A surface rich in carboxylates poses a chemical problem: a binder must compensate for the water it strips from those charges while fitting the arginines and nonpolar side chains among them. Such a site, largely helical, was offered by an MmcQ/YjbR family DNA-binding protein from Actinomycetes, here paired with a nanobody. All structures and binding outcomes were predicted from models of the complex, not measured.

Target sequence: MIGYEDVREWVLALPGCREVFVGEWGRFTLRVGEKVLVLGHEGEHAVTVKASREEQAMLLERAPEVYSKAPYVGRFGWVLVDLAKADPDELREIVEDAWRGTAPKKLVREHDGTS

Starting nanobody: QVQLVESGGGLVQAGDSLRLSCAASGRNITYYNMGWFRQAPGKERERVASIYWSDGSTDYADSVKGRFTISRDNAKRTLYLQMNTLKPEDTAVYYCAAGLLSYFRYWGQGTQVTVSS

Folding the sequences together gives this model.
């Protein structure tokens, strides 16, 4: 079983990432630069992860008991993840893909070892 | 953790056919999108063909449409690329790749295909 704290650890290990608490939302955000990748809170059993609409559709088909459309931002593809049911390895891949799709291309190339 | 091993490359003549195979192993590999990429000397790696697990759809680079066919056998955990009517321009190292969503994260070491005129 995983929690927000595990997701935070994974994101903060990626280049350019930081955690920012947003008082208006009552939630922590995990970001690359100023762009949000994950929303969550300590002790909660869910996180919201940035994804494209195409990626959202694949996840909802793959495991609808784990993944659902996020409130408000789900129309843009964001996914609500039930952490009690999520596969940790799979979720880590989803989070890393969110980072890869959002971070500056130079940062991604340096991380991936491409010259 | 996913591992990919390509085979089937070699030296052939223009107009020949060749079939590449990619043996895939790992947890839930049948639920990964897969593809073939290639890289010629001095050029950037380019996508050749993709096959998506969710709907079985395929996508091809324009330069290979009608000549190449991607397919997979989930029981054998093997991805194929049937390459027909080969041209010298198809000369490259061909890589098998896999990814859960939009990005291919796992790569094989490649197999050389050389097409002589």
């Amino acid at each position: 079983m995983i929690g927000y704290e595990d997701v935070r650890e994974w994101v903060l290990a990626l280049p350019g990432c930081r955690e920012v608490f947003v008082g208006e939302w009552g939630r922590f955000t995990l970001r690359v630069g100023e762009k949000v990748l994950v929303l969550g809170h300590e002790g909660e059993h869910a996180v919201t992860v940035k994804a494209s609409r195409e990626e959202q559709a694949m996840l909802l088909e793959r495991a609808p008991e784990v993944y659902s459309k996020a409130p408000y931002v789900g129309r843009f593809g964001w996914v609500l993840v039930d952490l009690a049911k999520a596969d940790p390895d799979e979720l880590r891949e989803i989070v890393e893909d969110a980072w890869r799709g959002t971070a500056p291309k130079k940062l991604v190339r340096e991380h991936d070892g491409t010259s | 953790q996913v591992q990919l091993v390509e085979s089937g490359g070699g030296l052939v003549q223009a107009g020949d056919s060749l079939r590449l195979s990619c043996a895939a192993s790992g947890r839930n590999i049948t639920y990964y999108n897969m593809g073939w990429f290639r890289q010629a000397p001095g050029k950037e790696r380019e996508r050749v063909a993709s096959i998506y697990w969710s709907d079985g759809s395929t996508d091809y680079a324009d330069s290979v449409k009608g000549r190449f066919t991607i397919s997979r056998d989930n029981a054998k955990r093997t991805l194929y690329l049937q390459m027909n009517t080969l041209k010298p321009e198809d000369t490259a190292v061909y890589y098998c790749a896999a990814g859960l969503l939009s990005y291919f994260r796992y790569w094989g070491q490649g197999t050389q295909v050389t097409v002589s005129s």

Residues were numbered sequentially along each chain, not by an antibody scheme. Changes were made only to the nanobody, and each variant was compared with the working design, the best up to that point.

## Variant 1

L100→N replaced a CDR3 leucine that lay against target R62, E90 and I94. Predicted affinity was lower, and no reliable binding mode emerged. A polar amide was probably a poor partner for target I94.

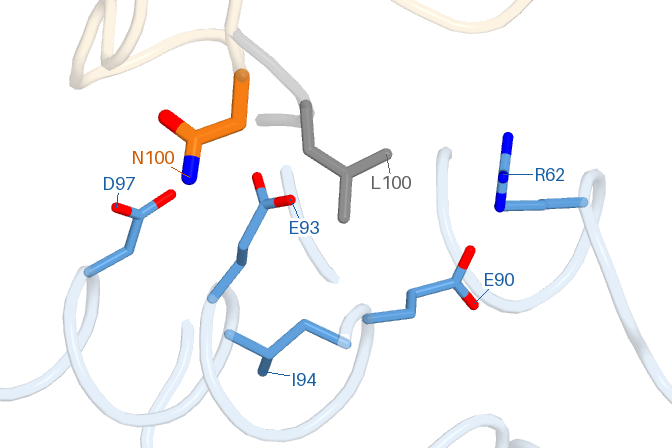
L100→N superposed on the earlier design's pose near target R62, E90 and I94, with the old side chain gray, the new one orange and target residues blue. Here and below, any dashes link polar atoms that lie close in one sampled model; the discussion ignores those that don't recur across predictions.

## Variant 2

D55→G removed a CDR2 aspartate with no persistent target contact. The modelled interface improved, and this became the working design. Glycine made no contact either, but binder Y52 now reached target M58 and E61, and binder R27 met target D89, while binder Y31 lost its backbone hydrogen bond to target R62. Greater loop freedom, or less negative charge near an acidic surface, may have helped.

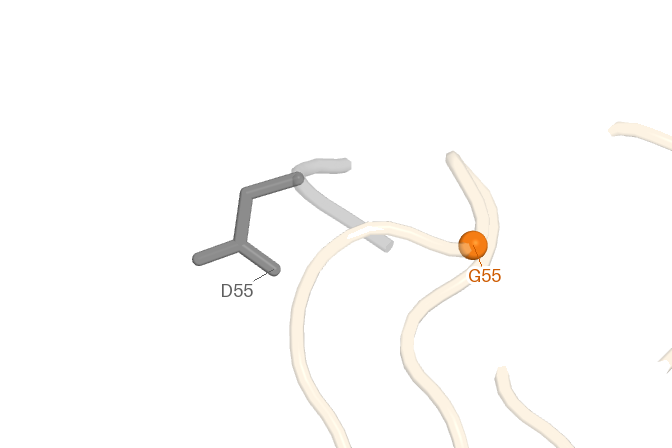
D55→G, with the earlier binder superposed on the variant's pose and no target residue near enough to draw.

## Variant 3

L100→F put an aromatic ring where leucine touched target E90 and I94. The variant was predicted to bind far more weakly and could not be placed with confidence. Since asparagine had also fared poorly, the position appeared to need leucine's shape as well as its hydrophobicity.

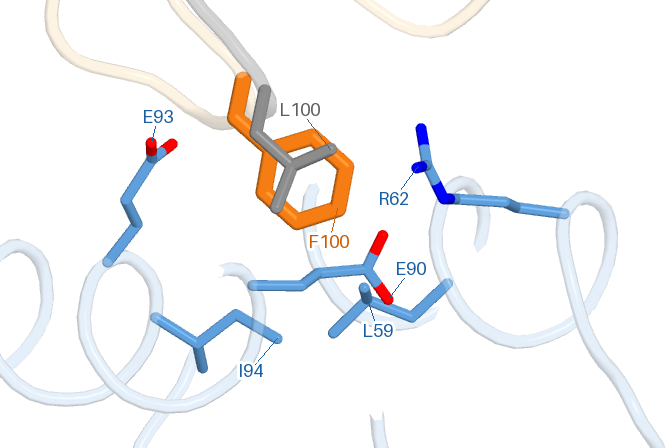
L100→F beside target L59, R62, E90, E93 and I94.

## Variant 4

S102→H replaced a CDR3 serine that hydrogen-bonded to target E55. The modelled interaction got weaker. Histidine rested against target E54 and E55 without the hydrogen bond, suggesting that a small hydroxyl suited this carboxylate better.

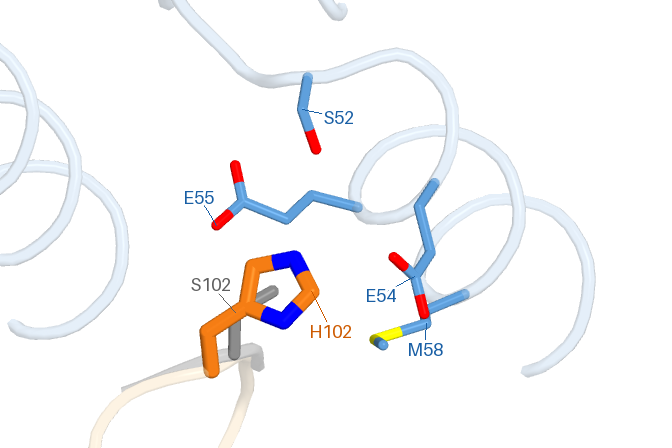
S102→H near target S52, E54, E55 and M58.

## Variant 5

R27→D reversed the charge of a CDR1 residue that formed a salt bridge with target D89. Predicted affinity was much lower, and the binder's position became uncertain. Attraction had presumably turned into repulsion at this acidic patch.

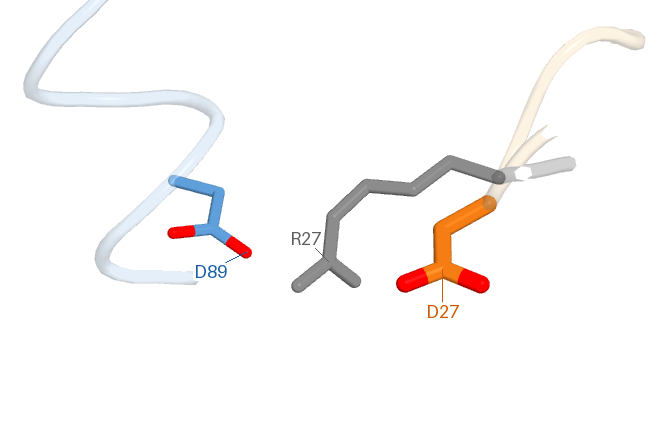
R27→D next to target D89.

## Variant 6

Y52→L/G55→D replaced a CDR2 tyrosine that touched target M58 and hydrogen-bonded to target E61, and restored aspartate at the noncontacting position 55. The modelled interface deteriorated. Neither new residue engaged the target, and binder R105 lost its bonds to target D97 and the E93 backbone. Undoing the earlier glycine change might alone have explained the result, so leucine's share was unclear.

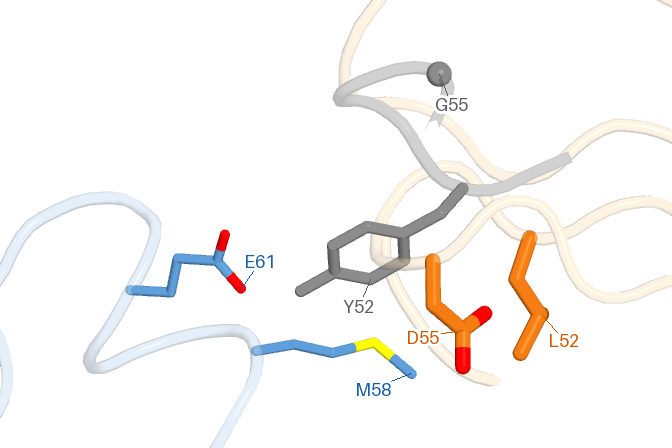
Y52→L/G55→D with target M58 and E61.

## Variant 7

R105→S shortened a CDR3 arginine that formed salt bridges with target E96 and D97 and hydrogen-bonded to the target E93 backbone, though it lay near the like-charged target R100. The variant was predicted to bind more weakly. Serine only grazed target R100, and the lost ion pairs apparently outweighed any relief from repulsion.

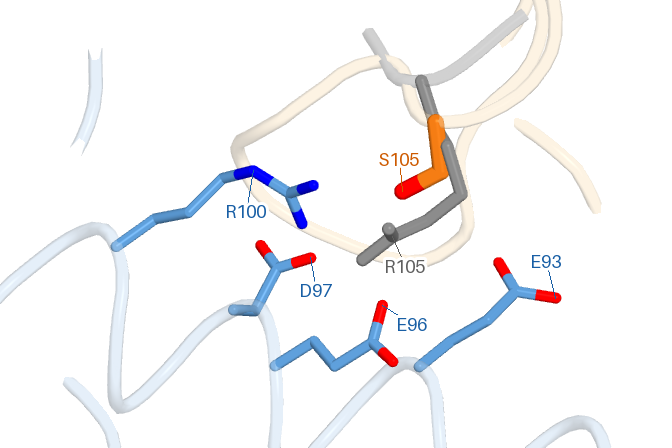
R105→S among target E93, E96, D97 and R100.

## Variant 8

Y31→N exchanged a CDR1 tyrosine lying against target R62 for a smaller polar residue. Predicted affinity was higher, and the change was carried forward. Asparagine kept that contact and made a backbone hydrogen bond to target R62, while binder N28 bonded to target D87 and binder Y32 settled against target E93. The smaller side chain may have let the loop seat better, although tyrosine had made the same backbone bond in some models.

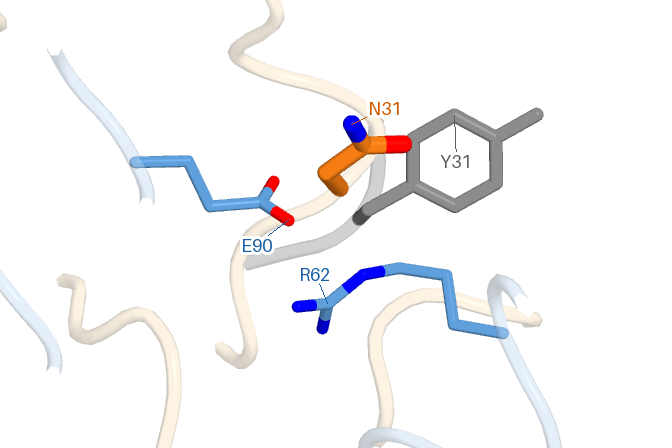
Y31→N beside target R62 and E90.

## Variant 9

L101→V trimmed a CDR3 leucine nestled among target E55, M58, L59 and I94. The modelled interaction got much weaker. Valine still touched target E55 and L59 but not M58 or I94, so it was probably too short to fill this largely nonpolar patch.

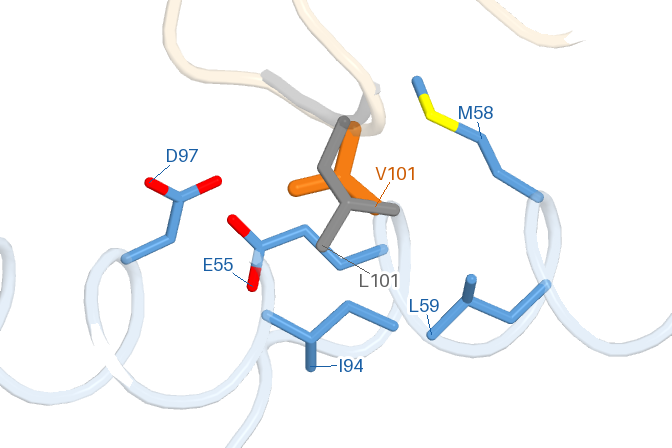
L101→V among target E55, M58, L59, I94 and D97.

## Variant 10

L101→Q placed a polar side chain at the same site, where leucine met target E55, M58, L59 and I94. Predicted affinity was far lower, with no dependable docking arrangement. Glutamine had the reach that valine lacked, but burying its amide among nonpolar groups was likely costly.

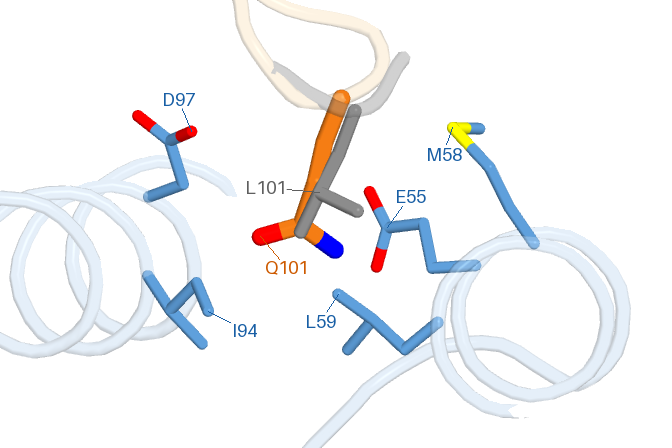
L101→Q with target E55, M58, L59, I94 and D97.

## Variant 11

Y32→R replaced a CDR1 tyrosine that lay against target E93 and hydrogen-bonded to it. The variant was predicted to bind more weakly. Arginine formed a salt bridge with target E93, but binder N31, W53 and Y106 lost packing with target R62, E61 and E93, respectively. The ring may have organized its neighbors in a way that a flexible cation could not.

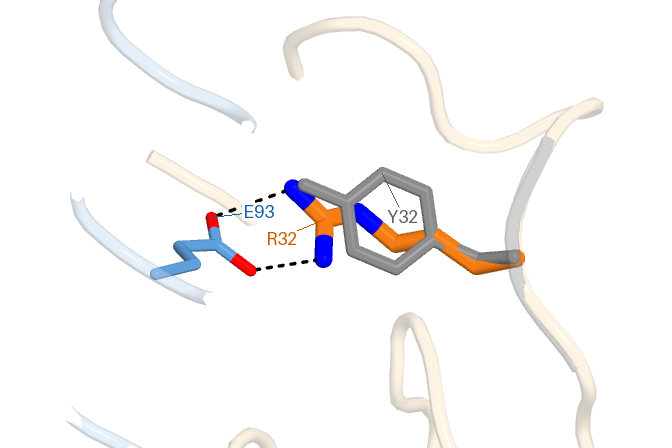
Y32→R next to target E93.

## Variant 12

Y32→I/Y52→T removed the tyrosines that engaged target E93 and M58, respectively. The modelled interface deteriorated sharply. Isoleucine merely brushed target R62, threonine made no lasting contact, and binder W53 came away from target R62. Losing the hydrogen bond to target E93 was a plausible cause, but the changes were not separated.

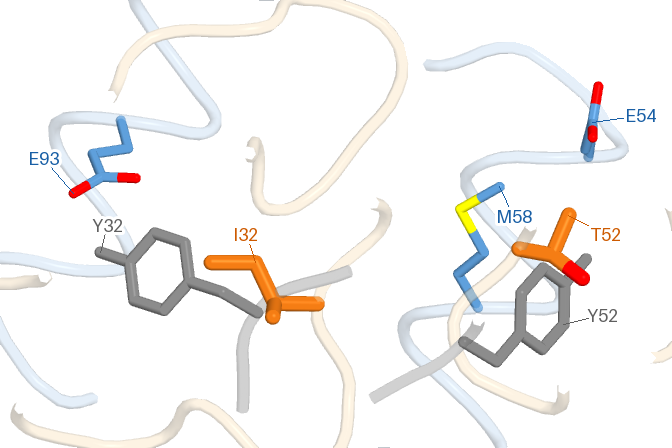
Y32→I/Y52→T with target E54, M58 and E93.

## Variant 13

Y106→D replaced a CDR3 tyrosine that also touched and hydrogen-bonded to target E93. Predicted affinity was much lower. Aspartate put a negative charge beside that glutamate, and binder R105 lost its bonds to target D97 and the E93 backbone. Repulsion probably compounded the loss of the ring and hydroxyl.

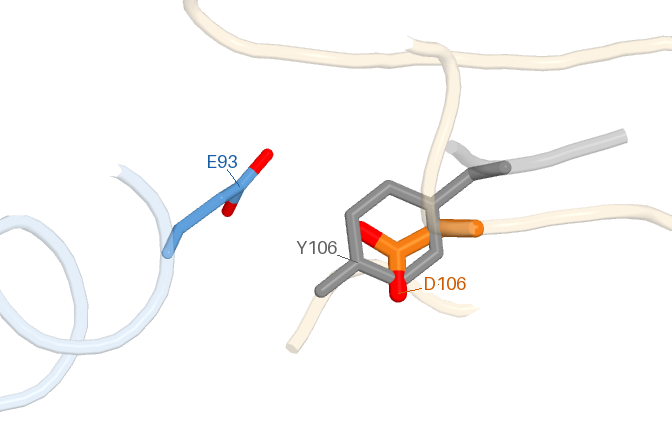
Y106→D next to target E93.

## Variant 14

Y103→R changed a CDR3 tyrosine that rested against target R100. The modelled interaction got far weaker. Arginine kept that contact, but binder R105 again lost its bonds to target D97 and the E93 backbone. Another cation near target R100 and binder R105 may have unsettled the local charge network.

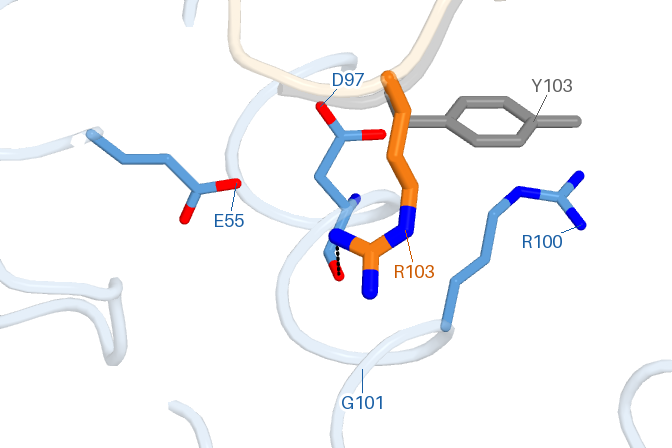
Y103→R near target E55, D97, R100 and G101.

## Variant 15

N28→S shortened a CDR1 asparagine that hydrogen-bonded to target D87. Predicted affinity was essentially unchanged, and the working design kept asparagine. Serine made no consistent contact, and binder L100 lost its packing with target R62, so neither interaction seemed to contribute much.

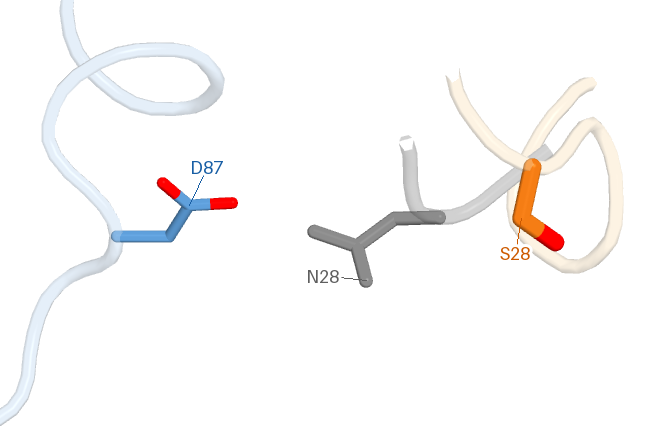
N28→S beside target D87.

## Variant 16

Y32→W/L100→F enlarged both the tyrosine bonded to target E93 and the leucine touching target R62, E90 and I94. The variant was predicted to bind much more weakly. Tryptophan touched target E93 without a hydrogen bond. Phenylalanine extended to target L59 and E93 but lacked leucine's backbone bond to target R62, and binder R27 switched from target D87 to E93. The added bulk may have shifted the loops; phenylalanine alone had fared similarly in an earlier background, leaving tryptophan's role uncertain.

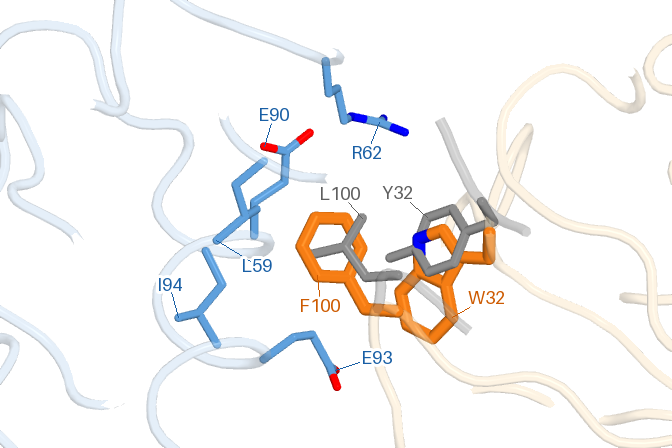
Y32→W/L100→F with target L59, R62, E90, E93 and I94.

## Variant 17

Y52→D/F104→W replaced the CDR2 tyrosine touching target M58 and a CDR3 phenylalanine with no stable target contact. The modelled interface improved, and both changes were kept. Neither new residue contacted the target consistently, so the contacts did not explain the gain, and neither change could be credited alone.

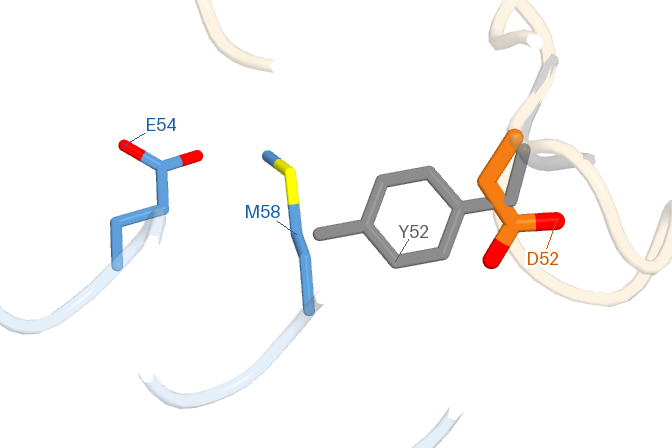
Y52→D near target E54 and M58.

## Final design

The best design overall was variant 17, carrying Y31→N/Y52→D/D55→G/F104→W. It was predicted to bind far more tightly than the starting nanobody, with a confidently modelled interface.

Final nanobody: QVQLVESGGGLVQAGDSLRLSCAASGRNITNYNMGWFRQAPGKERERVASIDWSGGSTDYADSVKGRFTISRDNAKRTLYLQMNTLKPEDTAVYYCAAGLLSYWRYWGQGTQVTVSS

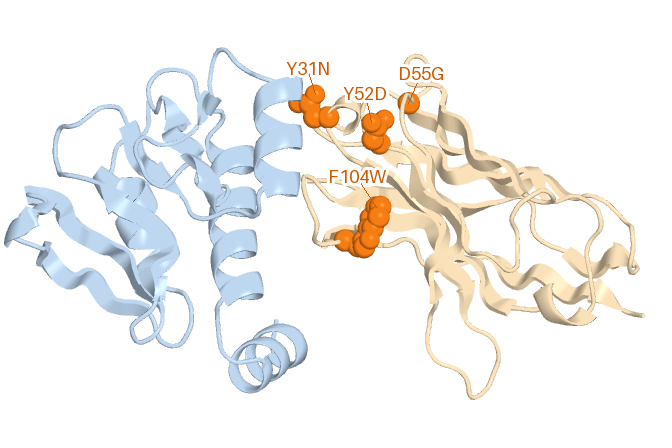
The final complex, with the target pale blue, the binder pale orange and side chains that differ from the start as orange spheres.

## What the target favored

The predictions favored leucine at binder positions 100 and 101, covering the nonpolar patch of target M58, L59 and I94. Polar replacements fared poorly at both, as did an aromatic ring at 100 and a shorter side chain at 101.

Around this core, the models favored specific partners for the target's carboxylates: binder Y32 and Y106 for target E93, binder S102 for target E55, binder R27 for target D87 or D89, and binder R105 for target E93, E96 and D97. Acidic residues at binder positions 27 and 106 were disfavored, yet positive charge was no general remedy, since arginine did worse than tyrosine at 32 and 103.

The predicted gains came from the margins, with asparagine at binder position 31 beside target R62, glycine at 55, and aspartate at 52 together with tryptophan at 104. Overall, the predictions favored preserving the leucine core and its polar partners while varying the loops around them.